Target, a bacterial DUF4872 domain-containing protein: MRQACIKGMKNSCGLMLRIPLPIFGVRGMRFLAKKIIKSEDKLGFQEACRNLAGTVRWVEETGTGGAGFRYMYAAFMQEASELFGSEDLARLSHDMTTIGDTWREFSVMSARIIKQRNKTEATFANAGGLILKCADLEEAFFKNLQKAVKKLKA

Starting minibinder, 80 residues: SKYSEKIQKYLELFYYFGKAMNNGGKLKKEELSRAAELLYEISKERPELKEDIKEVLRVFIKKNSPEDAEAAREVLKKLE

Here is the predicted structure of the unmutated complex.
């Protein structure tokens, strides 16, 4: 059990930090953010909204797993912190919850952009900025998880 | 042991999430049925995840055939 838990966390680190697929992993998040930020200027408002709606659907339904996945991963990490007696894993569990909240904020902002509500704050630039924030938080998270996992004994 | 069972549920569930992610949200019927069972058990252990788990089940139902998603629909009904 302890080795399987260590292996699972190592696989998550490898997936998020090394996979260069679009919309998958940290590199994919930054690519996606760049596209969102430029989308209104390149495509006009209506087409950019259509693309944003498709992006939200992809993120939540087929891509990175969105906020819900992060909350379930945080729960897993809380259980793992108890198994290993690791305060590092407990702290990282709380960090993952924050990442989940940031993804939920992206979904909320995207809905406001599409429905043309709160136009001063609900902008394509700010929506892309939230994904850049997710990418930075997730990169730091998985680097720290990788370090914490190296300290664990099976 | 109870630690072994709890951790194993999450590890197995994340394995299915990874497979679905690489396959357009689709799983084999038996894998989807098992994922739905795991989601149900986790929702009982962690009530704060209930609404997020219901949303995952809705996505599985949307992305898979009605036959393959039968167990996911049954679990969603139990949580409603």

The site is mostly helical. Binder helix 1 lies along a nonpolar stretch that includes target Cys5, Phe69, Met72, Tyr73, Phe76 and Leu83, with target Glu79 alongside. Binder helix 3 reaches target Tyr71, Glu61 and Arg104. All structures and binding effects here are computed, not measured. Each design is compared with its parent, the best design so far.

Design 1 is Leu13Ile + Val59Ile. In the parent, Leu13 grazes target Met72 and Val59 rests against target Glu61. The resulting interface is predicted to be far less stable. The binder shifts: Ile13 meets target Phe24, Ile59 brushes target Arg18 and Ile19, and binder Tyr3, Ile7 and Phe17 lose contacts. Even conservative changes in shape can apparently disturb the fit, though neither is tested alone.

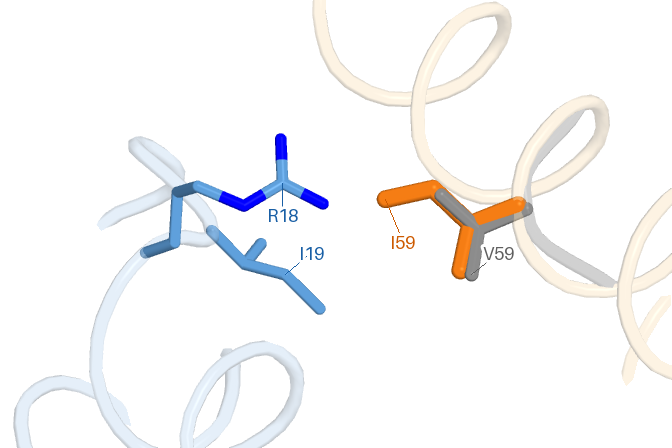
Val59Ile near target Arg18 and Ile19, parent laid onto the new pose, with the old side chain gray, the new one orange and target residues blue. Here and below, any dashes link polar atoms that lie close in one sampled model; the description keeps to bonds found in a majority of the models.

Design 2 is Ile7Glu + Met21Ala. Ile7 sits among target Met1, Cys5, Glu79 and Leu83, while Met21, farther along helix 1, touches target Phe24 and Thr64. Predicted affinity falls sharply, and the binder cannot be placed reliably. A carboxylate probably suits the original, largely nonpolar surroundings of position 7 poorly, but the alanine may contribute.

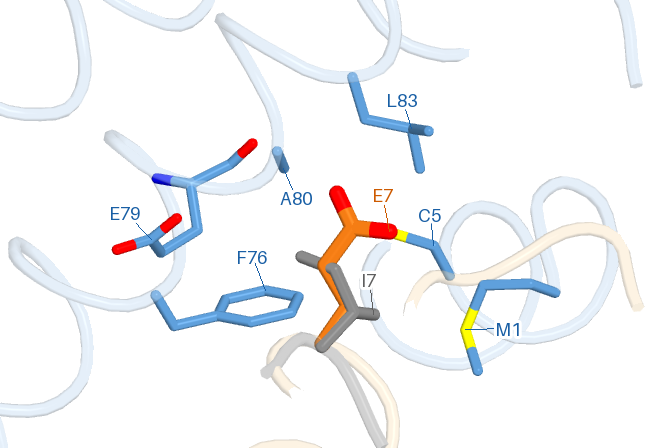
Ile7Glu laid onto the parent's pose, among target Met1, Cys5, Glu79 and Leu83.

Design 3, Ile7Asp + Phe14Tyr, changes the same isoleucine and the ring that lies against target Phe69, Met72, Tyr73 and Phe76. The binder is expected to hold on far more loosely than the parent. It takes a different pose, with Asp7 skimming target Asn51. Tyr14 meets target Ile23 and Trp58, making a backbone hydrogen bond to the latter. Added polarity may disfavor the original hydrophobic contact.

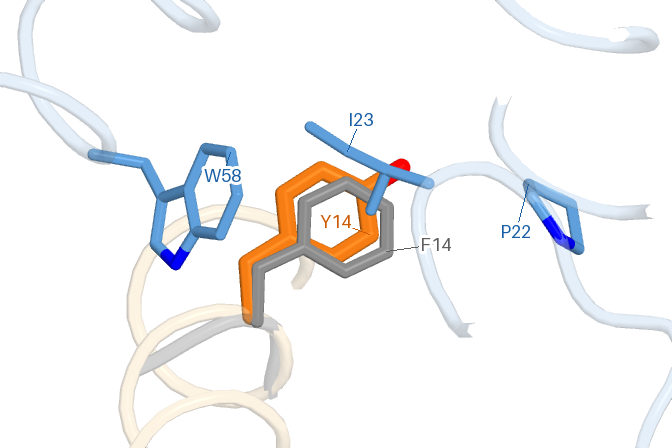
Phe14Tyr with target Pro22, Ile23 and Trp58, parent laid onto the new pose.

Design 4 is Met21Leu + Lys62His. Met21 touches target Phe24 and Thr64, and Lys62 in helix 3 forms a salt bridge with target Glu61. The modelled interface is about as stable as before, so the parent stays. Leu21 contacts target Thr62, and His62 hardly reaches target Glu61, suggesting that this salt bridge is dispensable.

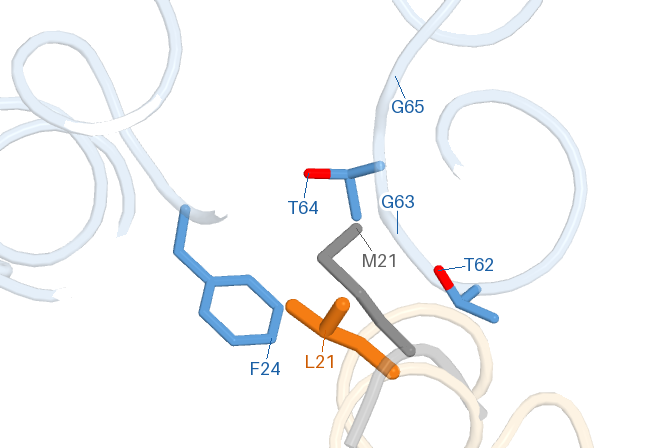
Met21Leu with target Phe24, Thr62 and Thr64.

Design 5 is Lys6Arg + Gln8Lys, both in helix 1. Lys6 only brushes target Glu79, and Gln8 lies against target Met1. Predicted affinity rises, and this design becomes the parent. Arg6 rests on target Glu79 in a salt bridge, while Lys8 keeps the methionine contact. Binder Tyr10 gains a hydrogen bond to the same glutamate, and binder Leu49 trades target Tyr71 and Met72 for Ala75. Better pairing of the glutamate is a likely reason, though the substitutions are not separated.

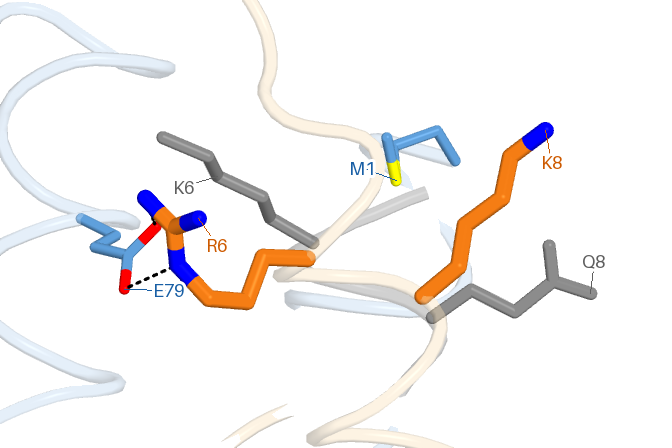
Lys6Arg + Gln8Lys with target Met1 and Glu79.

Design 6 is Ile7Glu + Phe14Leu. Ile7 retains its starting neighbors, and Phe14 contacts target Phe69, Tyr73 and Phe76. The binder is predicted to hold on about as tightly as the parent, which is kept. The pose differs, however: Glu7 lies against target Leu83 and Phe84, and Leu14 meets target Tyr73, Phe76 and Met77, with a backbone hydrogen bond to the tyrosine. Repositioning may accommodate the glutamate, so this says little about its fit in the original pose.

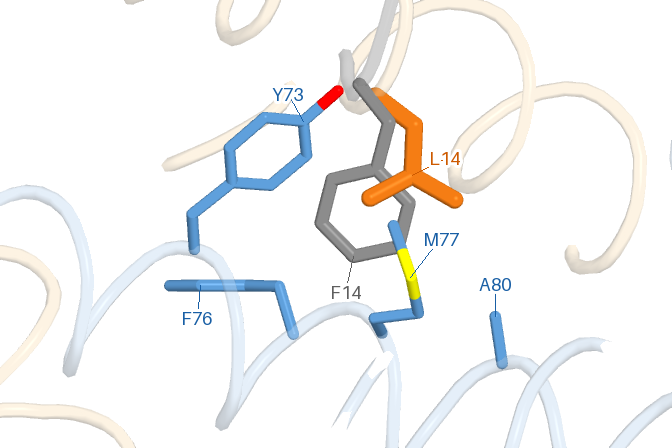
Phe14Leu with target Tyr73, Phe76 and Met77, parent laid onto the new pose.

Design 7 is Ile7Val + Leu11Pro. Both old residues touch target Cys5, and Leu11 also contacts target Ala4 and Phe76. The computed interface is far less stable, with no dependable placement of the binder. Proline lacks the backbone NH needed for helical hydrogen bonding, so distortion of helix 1 is a plausible cause.

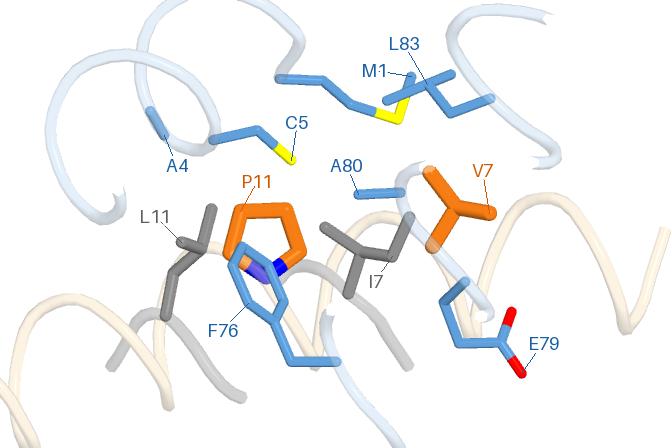
Ile7Val + Leu11Pro with target Ala4, Cys5, Phe76 and Leu83.

Design 8 is Ile53Ala + Val59Arg, in helix 3. Ile53 grazes target Met72, and Val59 contacts target Glu61. Predicted affinity holds steady, and neither substitution is kept. Ala53 has no lasting contact, while Arg59 lies along target Glu60 and Glu61 and hydrogen bonds to the former's backbone. These added contacts bring no evident net benefit.

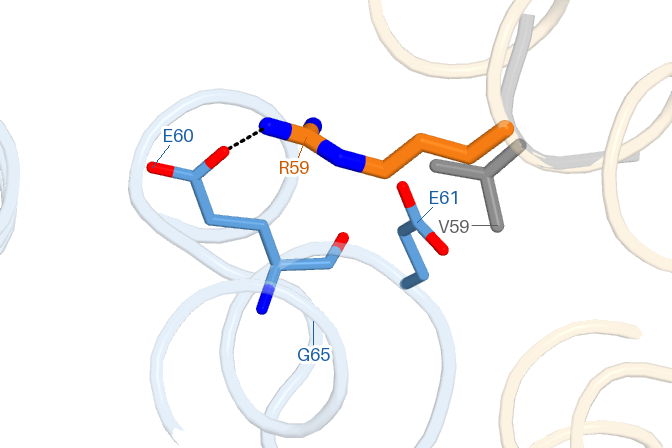
Val59Arg with target Glu60, Glu61 and Gly65.

Design 9 is Ile7Met + Glu55Pro. Ile7 touches target Met1, Cys5, Glu79 and Leu83; Glu55 pairs with target Arg104 but sits near the like charge of target Glu60. The binder is expected to hold on more loosely than the parent. Met7 contacts target Phe76, Glu79 and Ala80, and Pro55 finds no steady partner. Altered packing, the lost bridge or proline strain in helix 3 could each contribute.

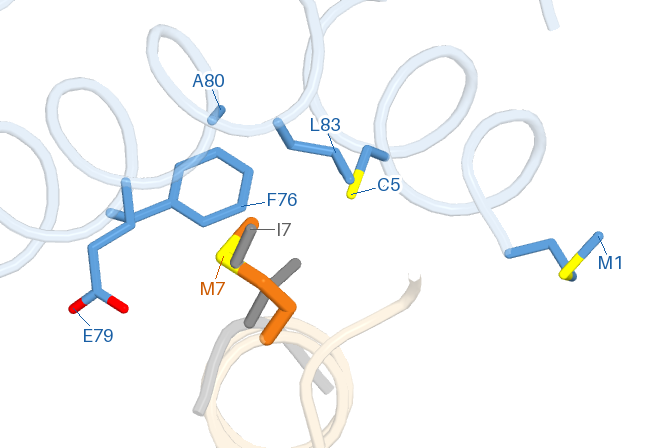
Ile7Met with target Cys5, Phe76, Glu79 and Ala80.

Design 10 is Tyr10Val + Phe17Trp. Tyr10 covers target Ala75 and Phe76 and hydrogen bonds to target Glu79, while Phe17 meets target Phe69 and Met72. The interface is predicted to be much less stable, and no trustworthy pose emerges. Valine lacks tyrosine's reach and hydroxyl, and tryptophan may crowd its neighbors.

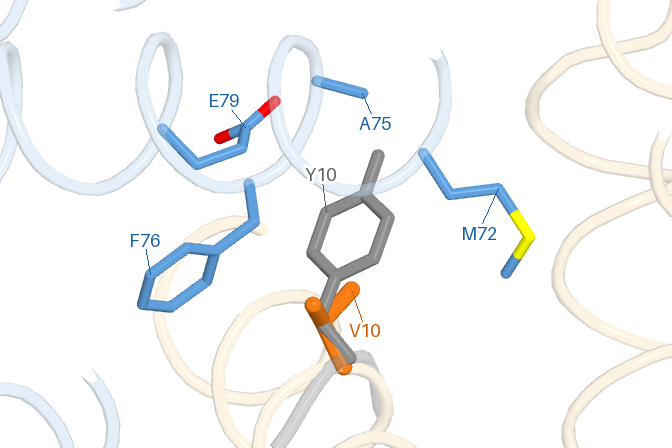
Tyr10Val with target Ala75, Phe76 and Glu79.

Design 11 is Asp52Glu + Lys62Ile. Asp52 touches target Tyr71 and pairs with target Arg104; Lys62 pairs with target Glu61. Computed affinity is essentially unchanged, and the parent stays. Glu52 contacts target Gly68 and Tyr71, and Ile62 rests on target Glu61. Both salt bridges disappear, so they seem minor or replaceable by packing.

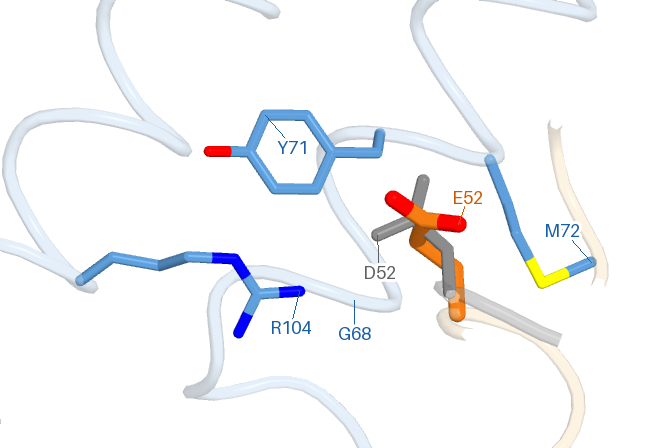
Asp52Glu with target Gly68, Tyr71 and Arg104.

Design 12 is Arg46Leu + Glu55Asp. Arg46, in a binder loop, forms a salt bridge with target Glu79, as Glu55 does with target Arg104. The modelled binder holds on far more loosely than the parent. Leu46 scarcely reaches the glutamate, and the shorter Asp55 keeps no regular contact. Lost charge pairing is a likely cause, but the cost cannot be assigned to one bridge.

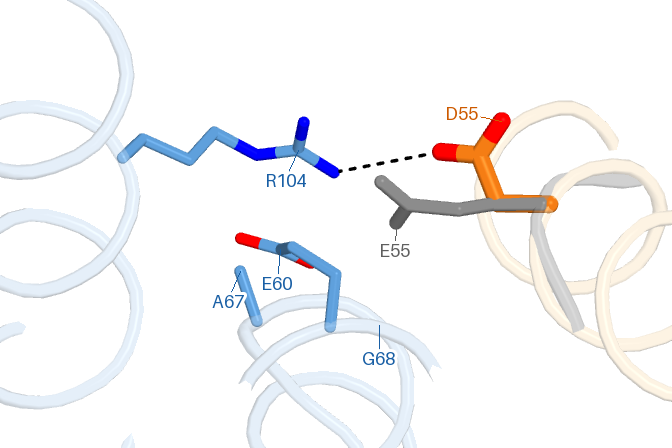
Glu55Asp with target Glu60 and Arg104.

Design 13 is Met21Glu + Arg46Gln. In this parent Met21 touches target Thr64, and Arg46 pairs with target Glu79. The predicted interface is far less stable, and the binder's position is uncertain. Glutamine cannot replace arginine's charge, which fits design 12, although a new acid at position 21 may also be costly.

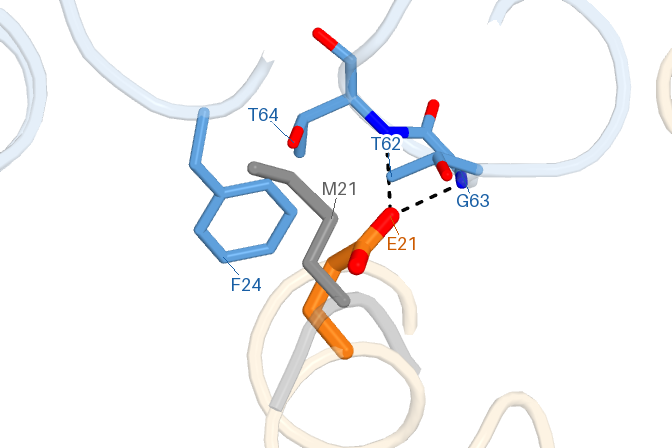
Met21Glu with target Phe24, Thr62 and Thr64.

Design 14 is Phe14Trp + Phe17Ile. Both rings contact target Phe69; Phe14 also meets target Tyr73 and Phe76, and Phe17 target Met72. Predicted affinity drops steeply, without a well-defined pose. Since both replacements are hydrophobic, this patch probably demands a particular size and shape as well.

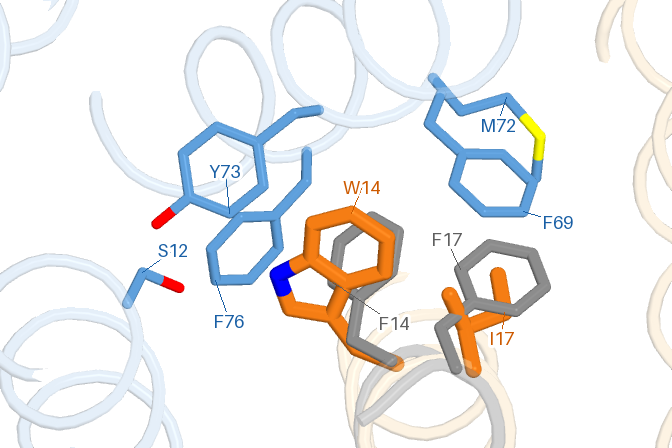
Phe14Trp + Phe17Ile with target Phe69, Met72, Tyr73 and Phe76.

Design 15 is Leu49Met + Asp52Met, in helix 3. Leu49 touches target Ala75, and Asp52 meets target Tyr71 and Arg104. The binder is expected to hold on much more loosely than the parent. Met49 contacts target Met72 and Ala75, and Met52 contacts target Gly68, Tyr71 and Met72. The contacts do not explain the result, since design 11 loses the same salt bridge without evident cost.

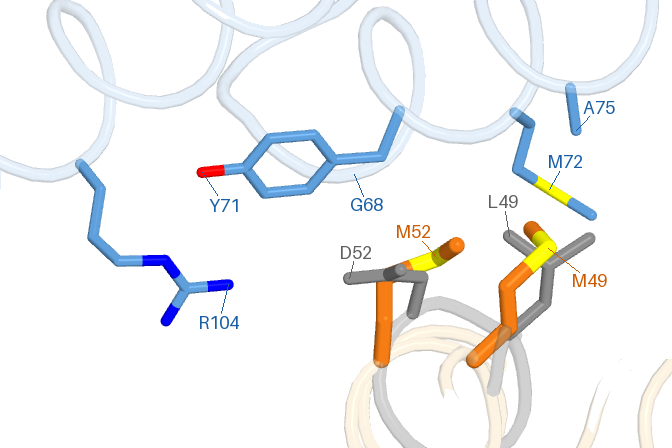
Leu49Met + Asp52Met with target Tyr71, Met72, Ala75 and Arg104.

Design 16 is Tyr3Thr + Ile7Val. Tyr3 has no steady contact in this parent, and Ile7 touches target Met1, Cys5, Glu79 and Leu83. The interface is predicted to be more stable, and this design becomes the parent. Thr3 settles against target Glu82 and Leu83, and Val7 keeps isoleucine's partners except the methionine. Binder Lys63 regains a salt bridge with target Glu61, while binder Tyr10 loses its hydrogen bond. The smaller side chains may together seat the start of helix 1 better. Valine's presence here also points toward proline as the problem in design 7.

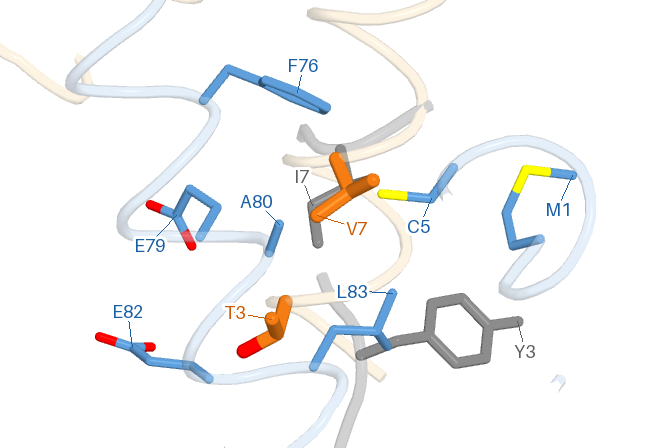
Tyr3Thr + Ile7Val with target Cys5, Glu79, Glu82 and Leu83.

Design 17 is Met21Gly + Ser33Asp. Met21 now touches target Phe24, while Ser33 in helix 2 has no regular partner on the target. Predicted affinity holds steady, and the parent is retained. Gly21 grazes target Gly63, which binder Phe17 now contacts too, and Asp33 remains unengaged. The methionine side chain appears to add little.

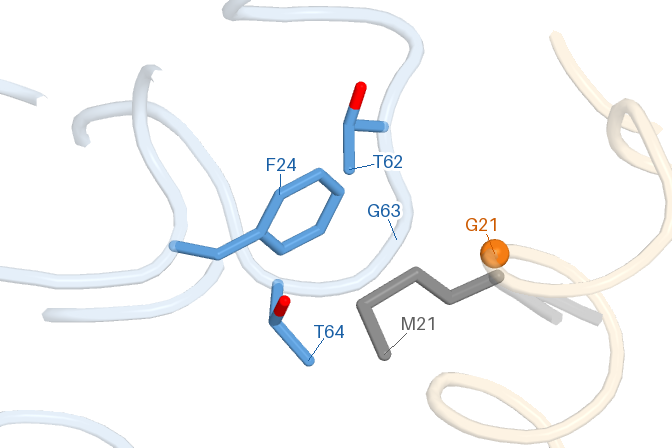
Met21Gly with target Phe24 and Gly63.

Design 18 is Val7Glu + Gly18Ala. Val7 contacts target Cys5, Glu79 and Leu83, and Gly18 has no consistent contact. The binder is predicted to hold on far more loosely than the parent, and no reliable pose results. Burying an acid near target Glu79 is plausibly unfavorable, as no design with an acidic residue 7 clearly keeps the original pose. An effect of Ala18 cannot be excluded.

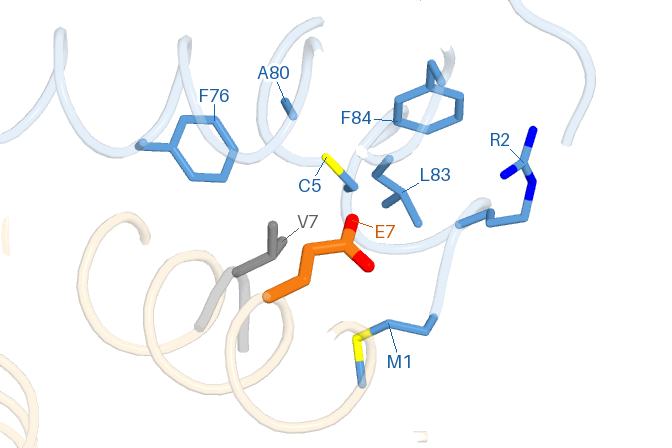
Val7Glu with target Cys5, Phe76, Leu83 and Phe84.

Design 19 is Asp52Asn + Lys62Glu. Asp52 touches target Gly68 and pairs with target Arg104, and Lys62 pairs with target Glu61. The modelled interface is about as stable as before, so the parent stays. Asn52 keeps only the glycine contact, and Glu62 sits near the like charge of target Glu61. Tolerance of even a charge reversal suggests that these bridges contribute little.

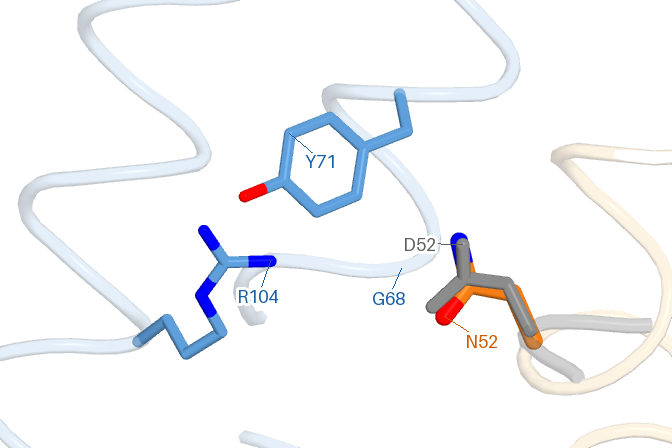
Asp52Asn with target Gly68, Tyr71 and Arg104.

The best overall is design 16, which carries Tyr3Thr + Lys6Arg + Ile7Val + Gln8Lys. It is predicted to bind far better than the starting design, and its interface is modelled with confidence.

Final sequence: SKTSERVKKYLELFYYFGKAMNNGGKLKKEELSRAAELLYEISKERPELKEDIKEVLRVFIKKNSPEDAEAAREVLKKLE

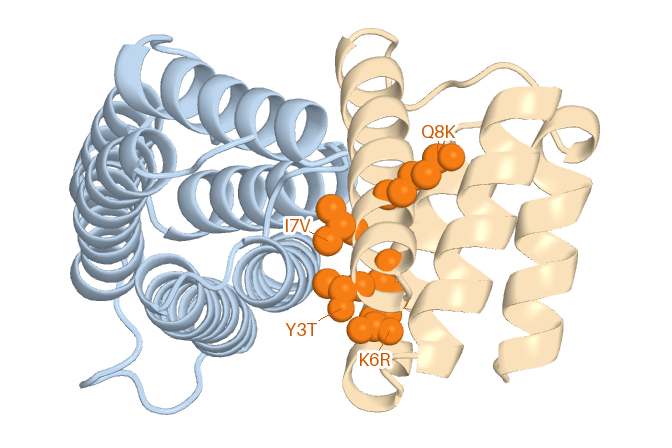
The whole final complex, target pale blue and binder pale orange, with side chains that differ from the start as orange spheres.

For this target, the predictions favor a closely fitted nonpolar face on binder helix 1. Val7 and Leu11 supply aliphatic side chains near target Cys5, while Tyr10, Phe14 and Phe17 lay aromatic rings over the patch around target Phe69, Met72 and Phe76. They also favor a compact Thr3 together with Val7, and positive charge beside target Glu79, supplied by binder Arg46 and by Arg6, which arrives with Lys8. Binder positions 21 and 62 accept varied side chains, and position 52 accepts aspartate, glutamate or asparagine.

Because every substitution comes paired, preferences at single positions remain inferences. The predictions argue against an acid at binder position 7 if the pose is to be kept, proline within the contacting helices, and removal of the charge at 46. They also disfavor the tested combinations that reshape the rings at 10 and 17 or at 14 and 17, place isoleucines at 13 and 59, or place methionines at 49 and 52.